# Side-chain substitutions in a minibinder against an acyl carrier protein

The starting design was a 94-residue helical minibinder, modelled against an acyl carrier protein from Pseudonocardiaceae. Every structure and every judgement of binding below was computed; nothing was measured.

Target sequence: MTLALTERMDRIREIVAEHLELEVADLDDDSNFIDVYSADSLALMDVLAALEREWGIEIDQSQFARIVDVRSAYEVVAESASW

Starting binder sequence: SPPSAEERERREEEAEELEEDLEEIIELLEEVLEEDLDPDTRETLARFLRFLRELAPEIVEAFANGEGPPYYFFFRDPERVKREIRRFARRRRR

The two are predicted to dock like this:
């Protein structure tokens, strides 16, 4: 895993933890936000907006449903940012 | 093989219920957005409204055709979504 990839993943975890009111240490990259953490739908919309602000991207709305865990959030952001 | 007549009828009833639930959520969002909201709250709710308006017909059609919904969080508890919207609209940020 490259340094840039590690930094990007860590930043995504921080953003997710902040908006879902979790500790970063409690996040697992493959755990579904709603099923595991009981995330609210609107909190997830806040996460989306925060991810867009962090990297100056616009995530297409057709991709919103893909963002169900940290790993899928990374995949969507990476595609939108052309990483 | 094609679904039975009973299975197709059940899917159609569920799709109608989903459509009604989505319409109620959209109406609530429209009502809430008429209030004086802080800018961040307004942005989030407006984006959610746009998301639902643009994808609701697609979600309902996929569900009716037995393709399964790509947006499972709307199917789990639409009444919870409405409660979230009301709670979210009352928040204040500094």
């Amino acid at each position: 895993m490259t340094l840039a990839l590690t930094e990007r993943m860590d930043r995504i975890r921080e953003i997710v933890a902040e908006h879902l009111e979790l500790e970063v240490a409690d996040l697992d990259d493959d755990s579904n936000f709603i099923d595991v953490y009981s995330a609210d739908s609107l909190a997830l919309m806040d996460v989306l907006a925060a991810l867009e602000r962090e990297w100056g991207i616009e995530i297409d709305q057709s991709q919103f449903a893909r963002i169900v865990d940290v790993r899928s959030a990374y995949e969507v952001v990476a595609e939108s940012a052309s990483w | 093989s094609p679904p039975s007549a009973e299975e197709r009828e059940r899917r159609e009833e569920e799709a109608e219920e989903l459509e009604e639930d989505l319409e109620e959520i959209i109406e609530l969002l429209e009502e809430v957005l008429e209030e004086d909201l802080d800018p961040d709250t307004r942005e989030t709710l407006a984006r959610f409204l746009r998301f639902l308006r643009e994808l609701a017909p697609e979600i309902v059609e996929a569900f009716a055709n037995g393709e399964g919904p790509p947006y499972y969080f709307f199917f789990r508890d639409p009444e919870r979504v409405k409660r979230e919207i009301r709670r979210f609209a009352r928040r204040r940020r500094r």

The binder's helix 2 lay across a hydrophobic surface, with L45, R47, F48 and F51 covering the target's L42, M45 and F64. From helix 3, Y71 and F73 reached the target's A65 and I34, while F88 in helix 4 rested on target L42. Around these contacts, binder arginines formed salt bridges with the target's D35, D40, D46 and E52, and binder T44 hydrogen-bonded to target D46.

Each candidate was made from, and compared with, the best design so far, called the template. Substitutions always refer to the binder.

## 1. F73L

With F73L in helix 3, predicted binding was essentially unchanged. The phenylalanine had packed against target I34, whereas the smaller leucine only grazed it, suggesting that this contact contributed little. The starting design remained the template.

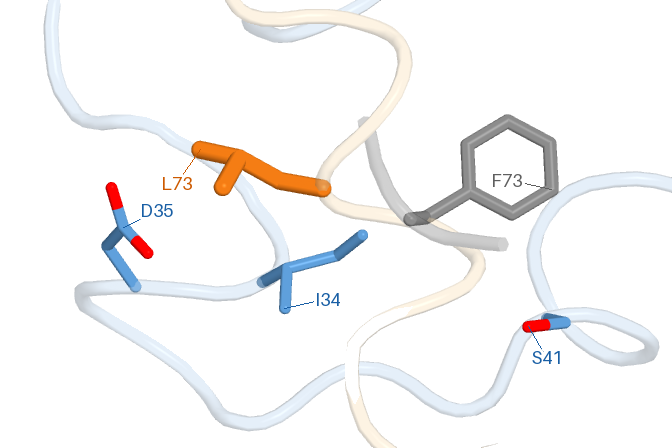
F73L near target I34, D35 and S41, with the old side chain in gray, the new one in orange and target residues in blue. In every panel, a dashed line is a polar contact in that particular model; the description keeps to bonds found in a majority of the models.

## 2. R47D, Y72W, F73L and R80S

The candidate combining R47D, Y72W, F73L and R80S was expected to be a far weaker binder, and was discarded. It could not be placed reliably on the target. Binder R47 had lain against target M45 and F64 and paired with E52, so an aspartate there would bring negative charge to a hydrophobic surface beside another acid. R80S also removed the partner of target D40. Either could have done harm, but neither was tested alone.

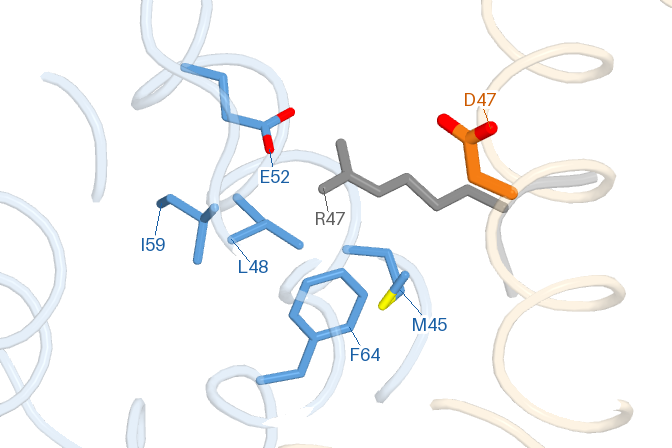
R47D, laid onto the template's pose, with target M45, L48, E52, I59 and F64.

## 3. Y72F

Y72F made no appreciable difference to predicted binding and was not retained. The helix 3 tyrosine had no consistent target contact, and the phenylalanine, lacking the hydroxyl, merely brushed target I34. Elsewhere, binder T44 gained packing on target M45, while binder R76 lost its salt bridge to target D35.

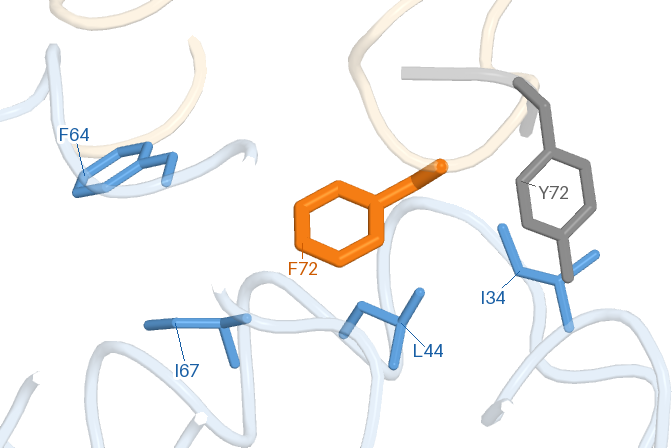
Y72F near target I34, L44, F64 and I67, with the old binder laid onto the new pose.

## 4. P70E

The P70E candidate was predicted to bind about as tightly as the template, which stayed in place. Proline and glutamate both made only glancing contact with target A65, so this edge of helix 3 appeared to tolerate a charge. Binder L55 gained packing on target Q61 as binder Y71 lost its contact with A65.

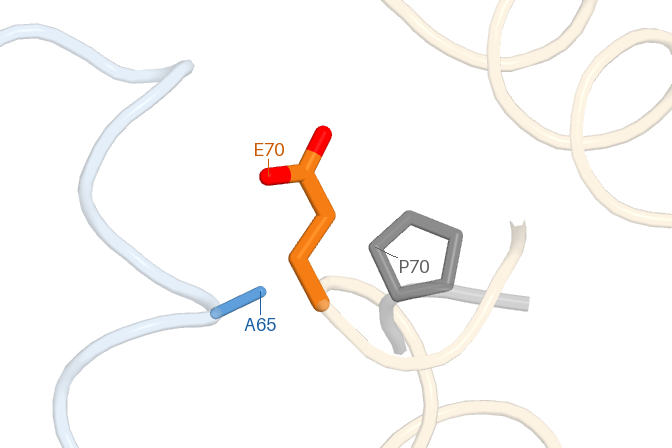
P70E beside target A65.

## 5. R47L

R47L, in helix 2, was predicted to bind far more tightly and became the template. The arginine had packed on target M45 and F64 while forming a salt bridge with E52. Leucine gave up the bridge, kept both hydrophobic contacts and added target L48 and A49. This patch probably suited a compact, branched hydrocarbon better than a long chain ending in a charge.

Nearby, binder E43 gained a salt bridge with target R53, and binder T44 packed on target M45 and D46. Binder L45 loosened its contact with target L42, and binder E84 lost a hydrogen bond to the backbone of target S41.

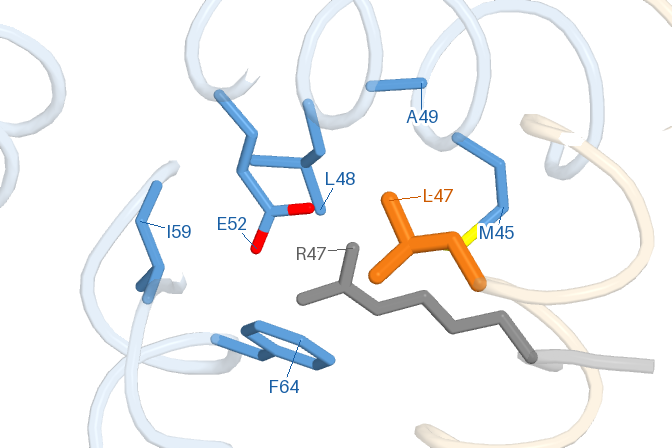
R47L among target M45, L48, A49, E52, I59 and F64.

## 6. L45R, R50I, L55K and F88A

Together, L45R, R50I, L55K and F88A gave a candidate expected to bind much more weakly, and none was kept. No dependable pose emerged. The changes put charges at two helix 2 leucines, near target L42 and Q61, and removed binder R50's salt bridge to target E58. They also stripped away the ring that covered target L42 and D46. Their separate costs could not be resolved.

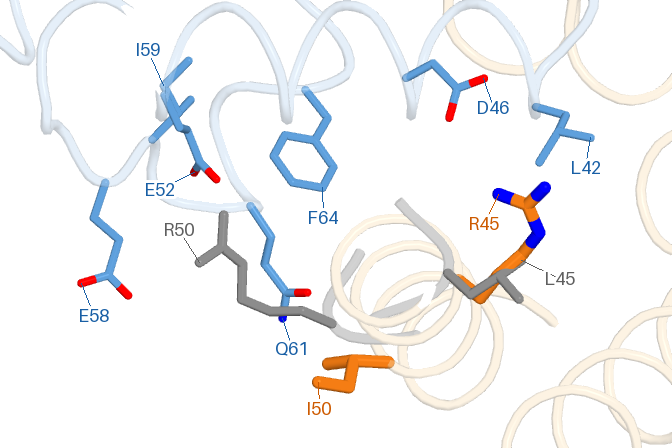
R50I and L45R with target L42, D46, E52, E58, I59, Q61 and F64.

## 7. F88L

F88L was predicted to bind far more weakly than the template and was dropped. In helix 4, phenylalanine had packed on both target L42 and D46, but leucine reached only L42. The salt bridge from binder R91 to target D46 also disappeared. Hydrophobicity alone seemed insufficient here: the broad ring may have been needed to span both residues and steady the neighbouring charge pair.

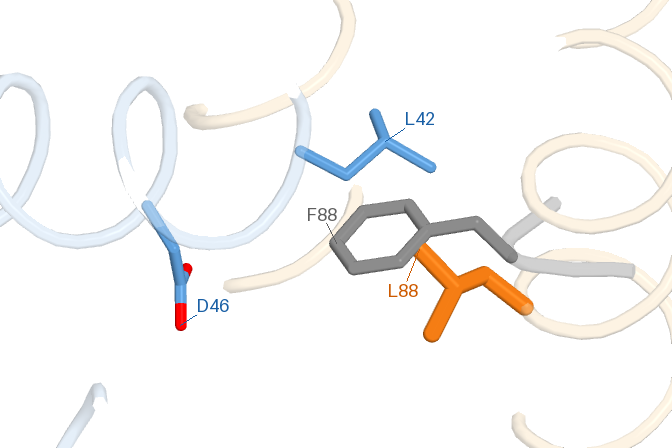
F88L against target L42 and D46.

## 8. T44S, F48N, E54S and F74W

A much weaker binder was expected from T44S, F48N, E54S and F74W in combination, so the template stood. The model found no convincing placement. F48N was a plausible cause, since it replaced a ring lying on target L42 and M45 with a small polar amide. However, the other substitutions also altered residues that touched the target, at M45 and D46, at Q61, and around S41, so blame could not be assigned.

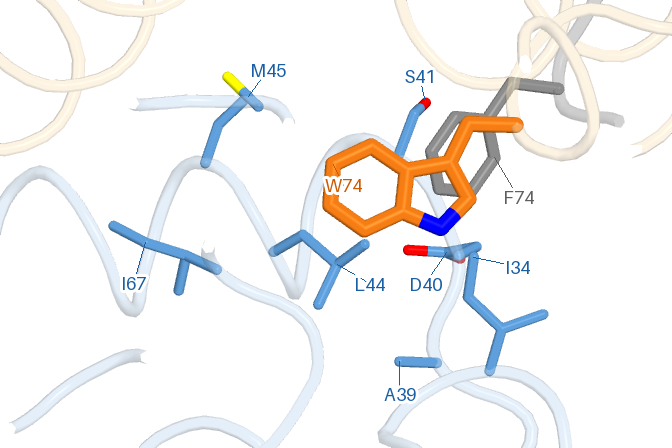
F74W, laid onto the template's pose, near target I34, S41, L44, M45 and I67.

## 9. F74K

F74K left predicted binding roughly level and was not adopted. The helix 3 phenylalanine had packed on target I34, S41 and L44, whereas lysine kept only I34, presumably through its methylene groups. Binder Y71 and F73 also lost packing on target F64 and I34, respectively. The contacts did not explain why these losses cost so little.

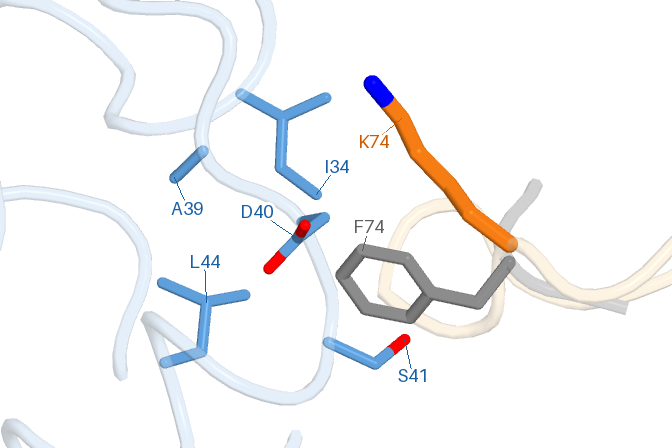
F74K beside target I34, A39, D40, S41 and L44.

## 10. L55F

The L55F candidate was expected to be a stronger binder and took over as the template. Leucine at this helix 2 position had packed on target Q61, and phenylalanine extended the contact to S62. Binder F51 gained a backbone hydrogen bond with target Q61, although binder R50 lost its bridge to target E58. The longer reach probably helped, since even polar residues offer carbon surfaces to pack against.

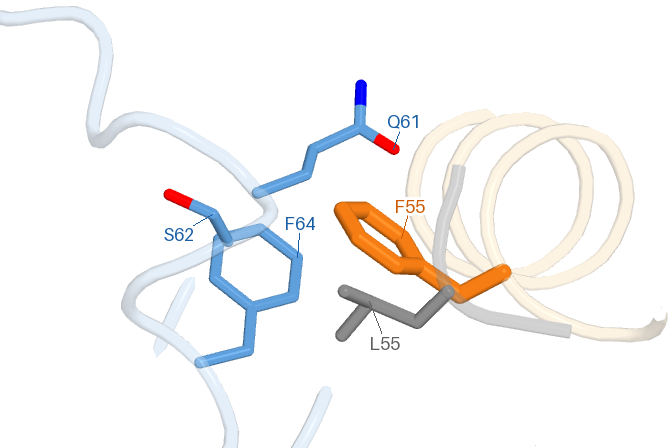
L55F with target Q61, S62 and F64.

## 11. F51M

F51M was predicted to bind more weakly and was set aside. Methionine still packed on target Q61 and F64, but the backbone hydrogen bond with Q61 was gone. New contacts from binder Y71 to target I34 and V68, and from binder Y72 to target S41, did not compensate. A rigid ring may have fitted against target F64 better than a flexible chain.

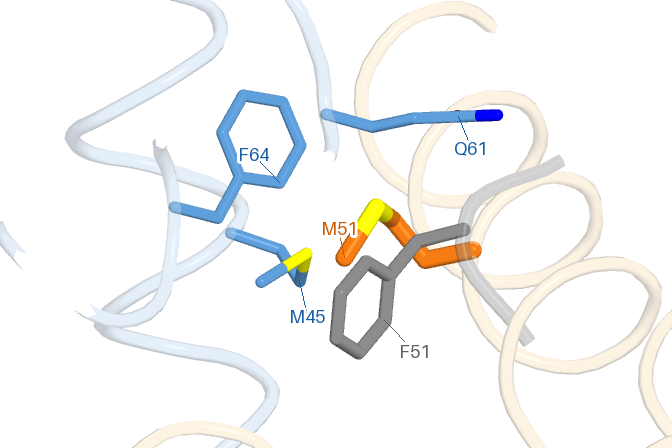
F51M near target M45, Q61 and F64.

## 12. F88Q

With F88Q, the design was expected to be a weaker binder, and phenylalanine was retained. Glutamine still touched target L42 but exchanged packing on D46 for a hydrogen bond. Binder F48 also lost contact with target L42, while binder R50 gained packing on target Q61. As with leucine, the result suggested that the ring's broad surface was hard to replace.

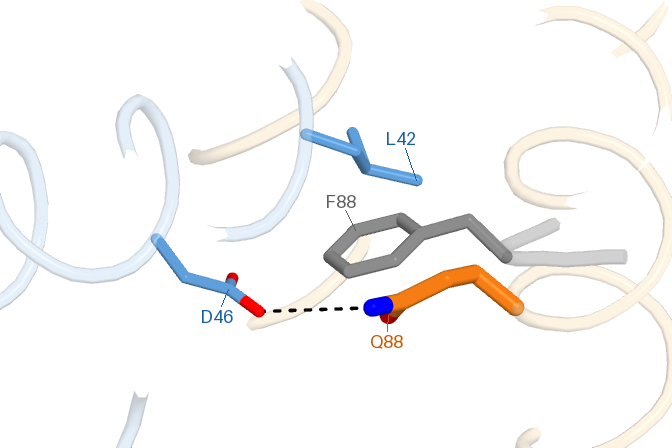
F88Q against target L42 and D46.

## 13. E9A

Predicted binding stayed about the same with E9A, and the template did not change. Neither glutamate nor alanine made lasting contact with the target from this helix 1 position, so there was probably little to gain or lose.

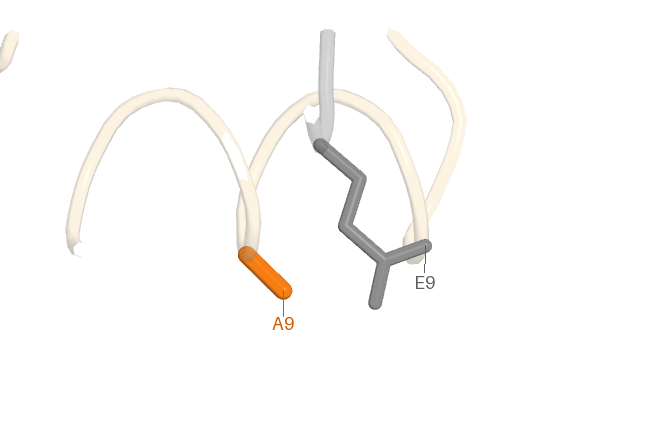
E9A, with no target residue close enough to be drawn.

## 14. R50M

R50M was expected to bind neither more tightly nor more weakly, and was not carried forward. In this template, the helix 2 arginine only skimmed target Q61, and methionine did the same. The positive charge therefore appeared dispensable.

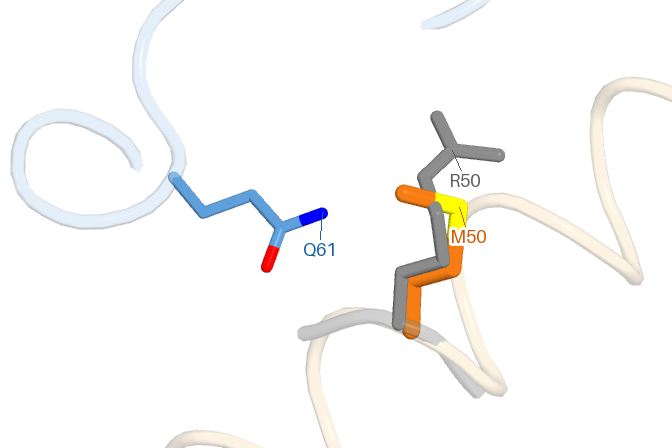
R50M beside target Q61.

## 15. R50Q

The R50Q candidate was predicted to bind comparably to the template, which was kept. Glutamine packed more fully on target Q61 than arginine had, and binder R80 gained a salt bridge with target D40, but binder F51 lost its backbone hydrogen bond with Q61. Charged, nonpolar and neutral polar side chains thus all seemed acceptable at position 50.

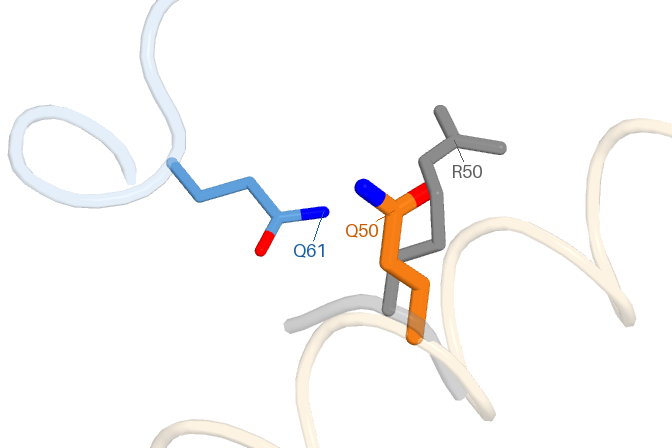
R50Q beside target Q61.

## 16. F51L, Y71E, R76F and F88Y

The set F51L, Y71E, R76F and F88Y was predicted to bind far more weakly and was rejected. Binder L51 kept target F64 but lost both packing and hydrogen bonding with Q61, and binder E71 scarcely reached target A65. Position 76 had no regular contact before or after. Binder Y88 preserved the ring's contacts and added a hydrogen bond to target D46. The losses at 51 and 71 were the likelier causes, though neither was isolated.

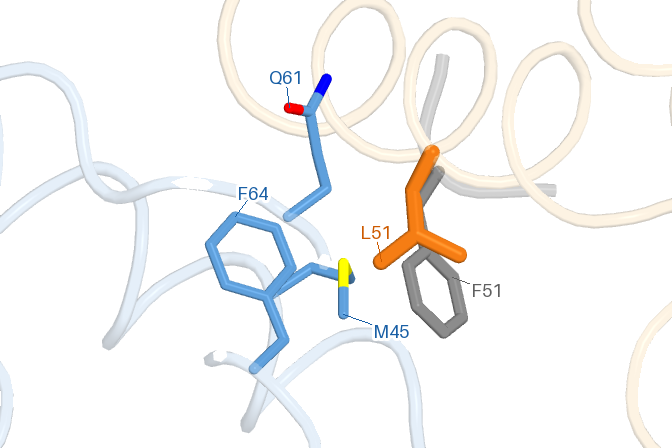
F51L near target M45, Q61 and F64.

## 17. D40T, T44S, F51I and F55M

Combining D40T, T44S, F51I and F55M in helix 2 produced what was expected to be a much weaker binder, leaving the template unchanged. D40T removed a salt bridge to target R53. Binder S44 kept its hydrogen bond to target D46 but no longer packed on it. Binder I51 touched target M45 and F64 but lost Q61, and binder M55 held only target S62. The result was consistent with a preference for phenylalanine at 51, without proving it.

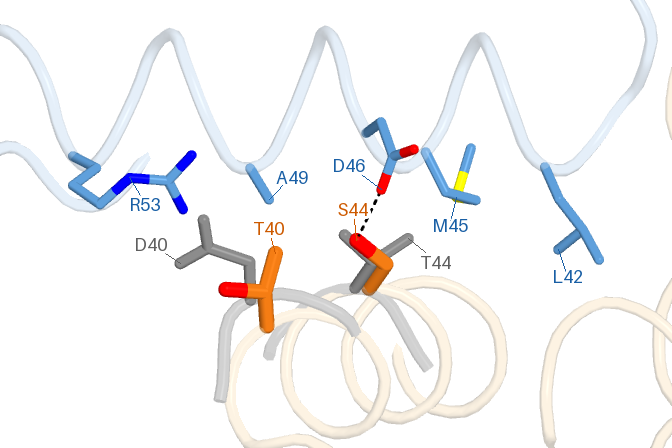
T44S and D40T with target L42, M45, D46, A49 and R53.

## 18. E43D, F55M, Y72R and F74W

The candidate carrying E43D, F55M, Y72R and F74W was predicted to bind more tightly and became the template. Binder D43 kept the salt bridge to target R53, shedding the glutamate's packing on A49 and R53 and its closeness to the like-charged target E52. Binder M55 still covered target Q61 and S62, and binder W74 lay on target S41, L44 and M45, as phenylalanine had. Position 72 remained without a steady contact.

Binder F51 lost its backbone hydrogen bond, and binder Y71 its packing on target A65. Reduced repulsion or the larger indole ring may have outweighed these losses, but no single substitution could be credited. F55M and F74W had each appeared in a much weaker predicted combination, which showed how little such a set revealed about any one member.

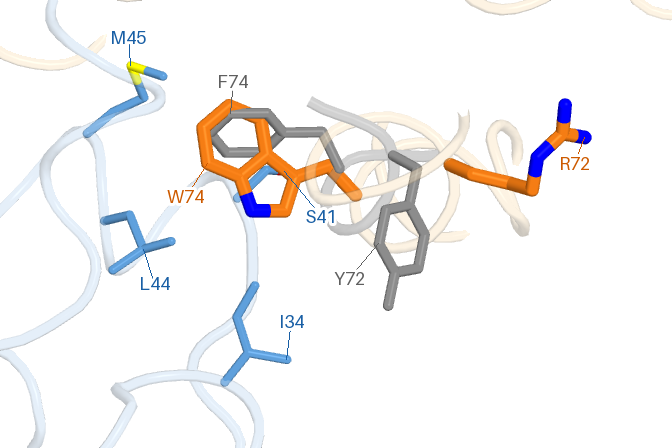
F74W and Y72R with target I34, S41, L44 and M45.

## The resulting design and the target's preferences

Candidate 18 was the best overall. It differed from the start by E43D, R47L, L55M, Y72R and F74W, had a confidently modelled interface, and was expected to be a far stronger binder.

Final binder sequence: SPPSAEERERREEEAEELEEDLEEIIELLEEVLEEDLDPDTRDTLALFLRFLREMAPEIVEAFANGEGPPYRFWFRDPERVKREIRRFARRRRR

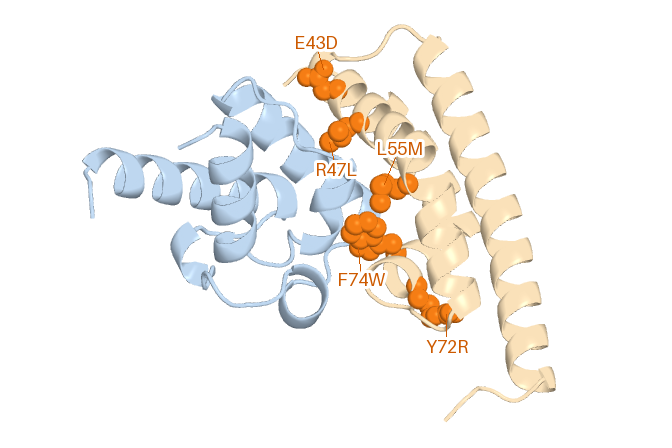
The final complex, with the target in pale blue, the binder in pale orange and side chains that differ from the start as orange spheres.

The predictions favored hydrophobic coverage of the target's L42, M45, L48, A49 and F64. The clearest preferences were leucine at binder position 47, phenylalanine at 51 against target Q61 and F64, and phenylalanine at 88 across target L42 and D46. Binder F48 also sat in this core, though it was never varied alone. At 55, the better designs had phenylalanine or methionine reaching both target Q61 and S62. Tryptophan at 74 fitted over target S41, L44 and M45, but lysine had also been tolerated.

Around the core, the favored design paired binder D40 and D43 with target R53, and binder T44 and R91 with target D46. Binder positions 9, 50, 70, 72 and 73 accepted the single substitutions tried with little predicted effect. The predictions argued against a charge at 47, against giving up the rings at 51 and 88, and against trading broad packing for an isolated salt bridge or hydrogen bond.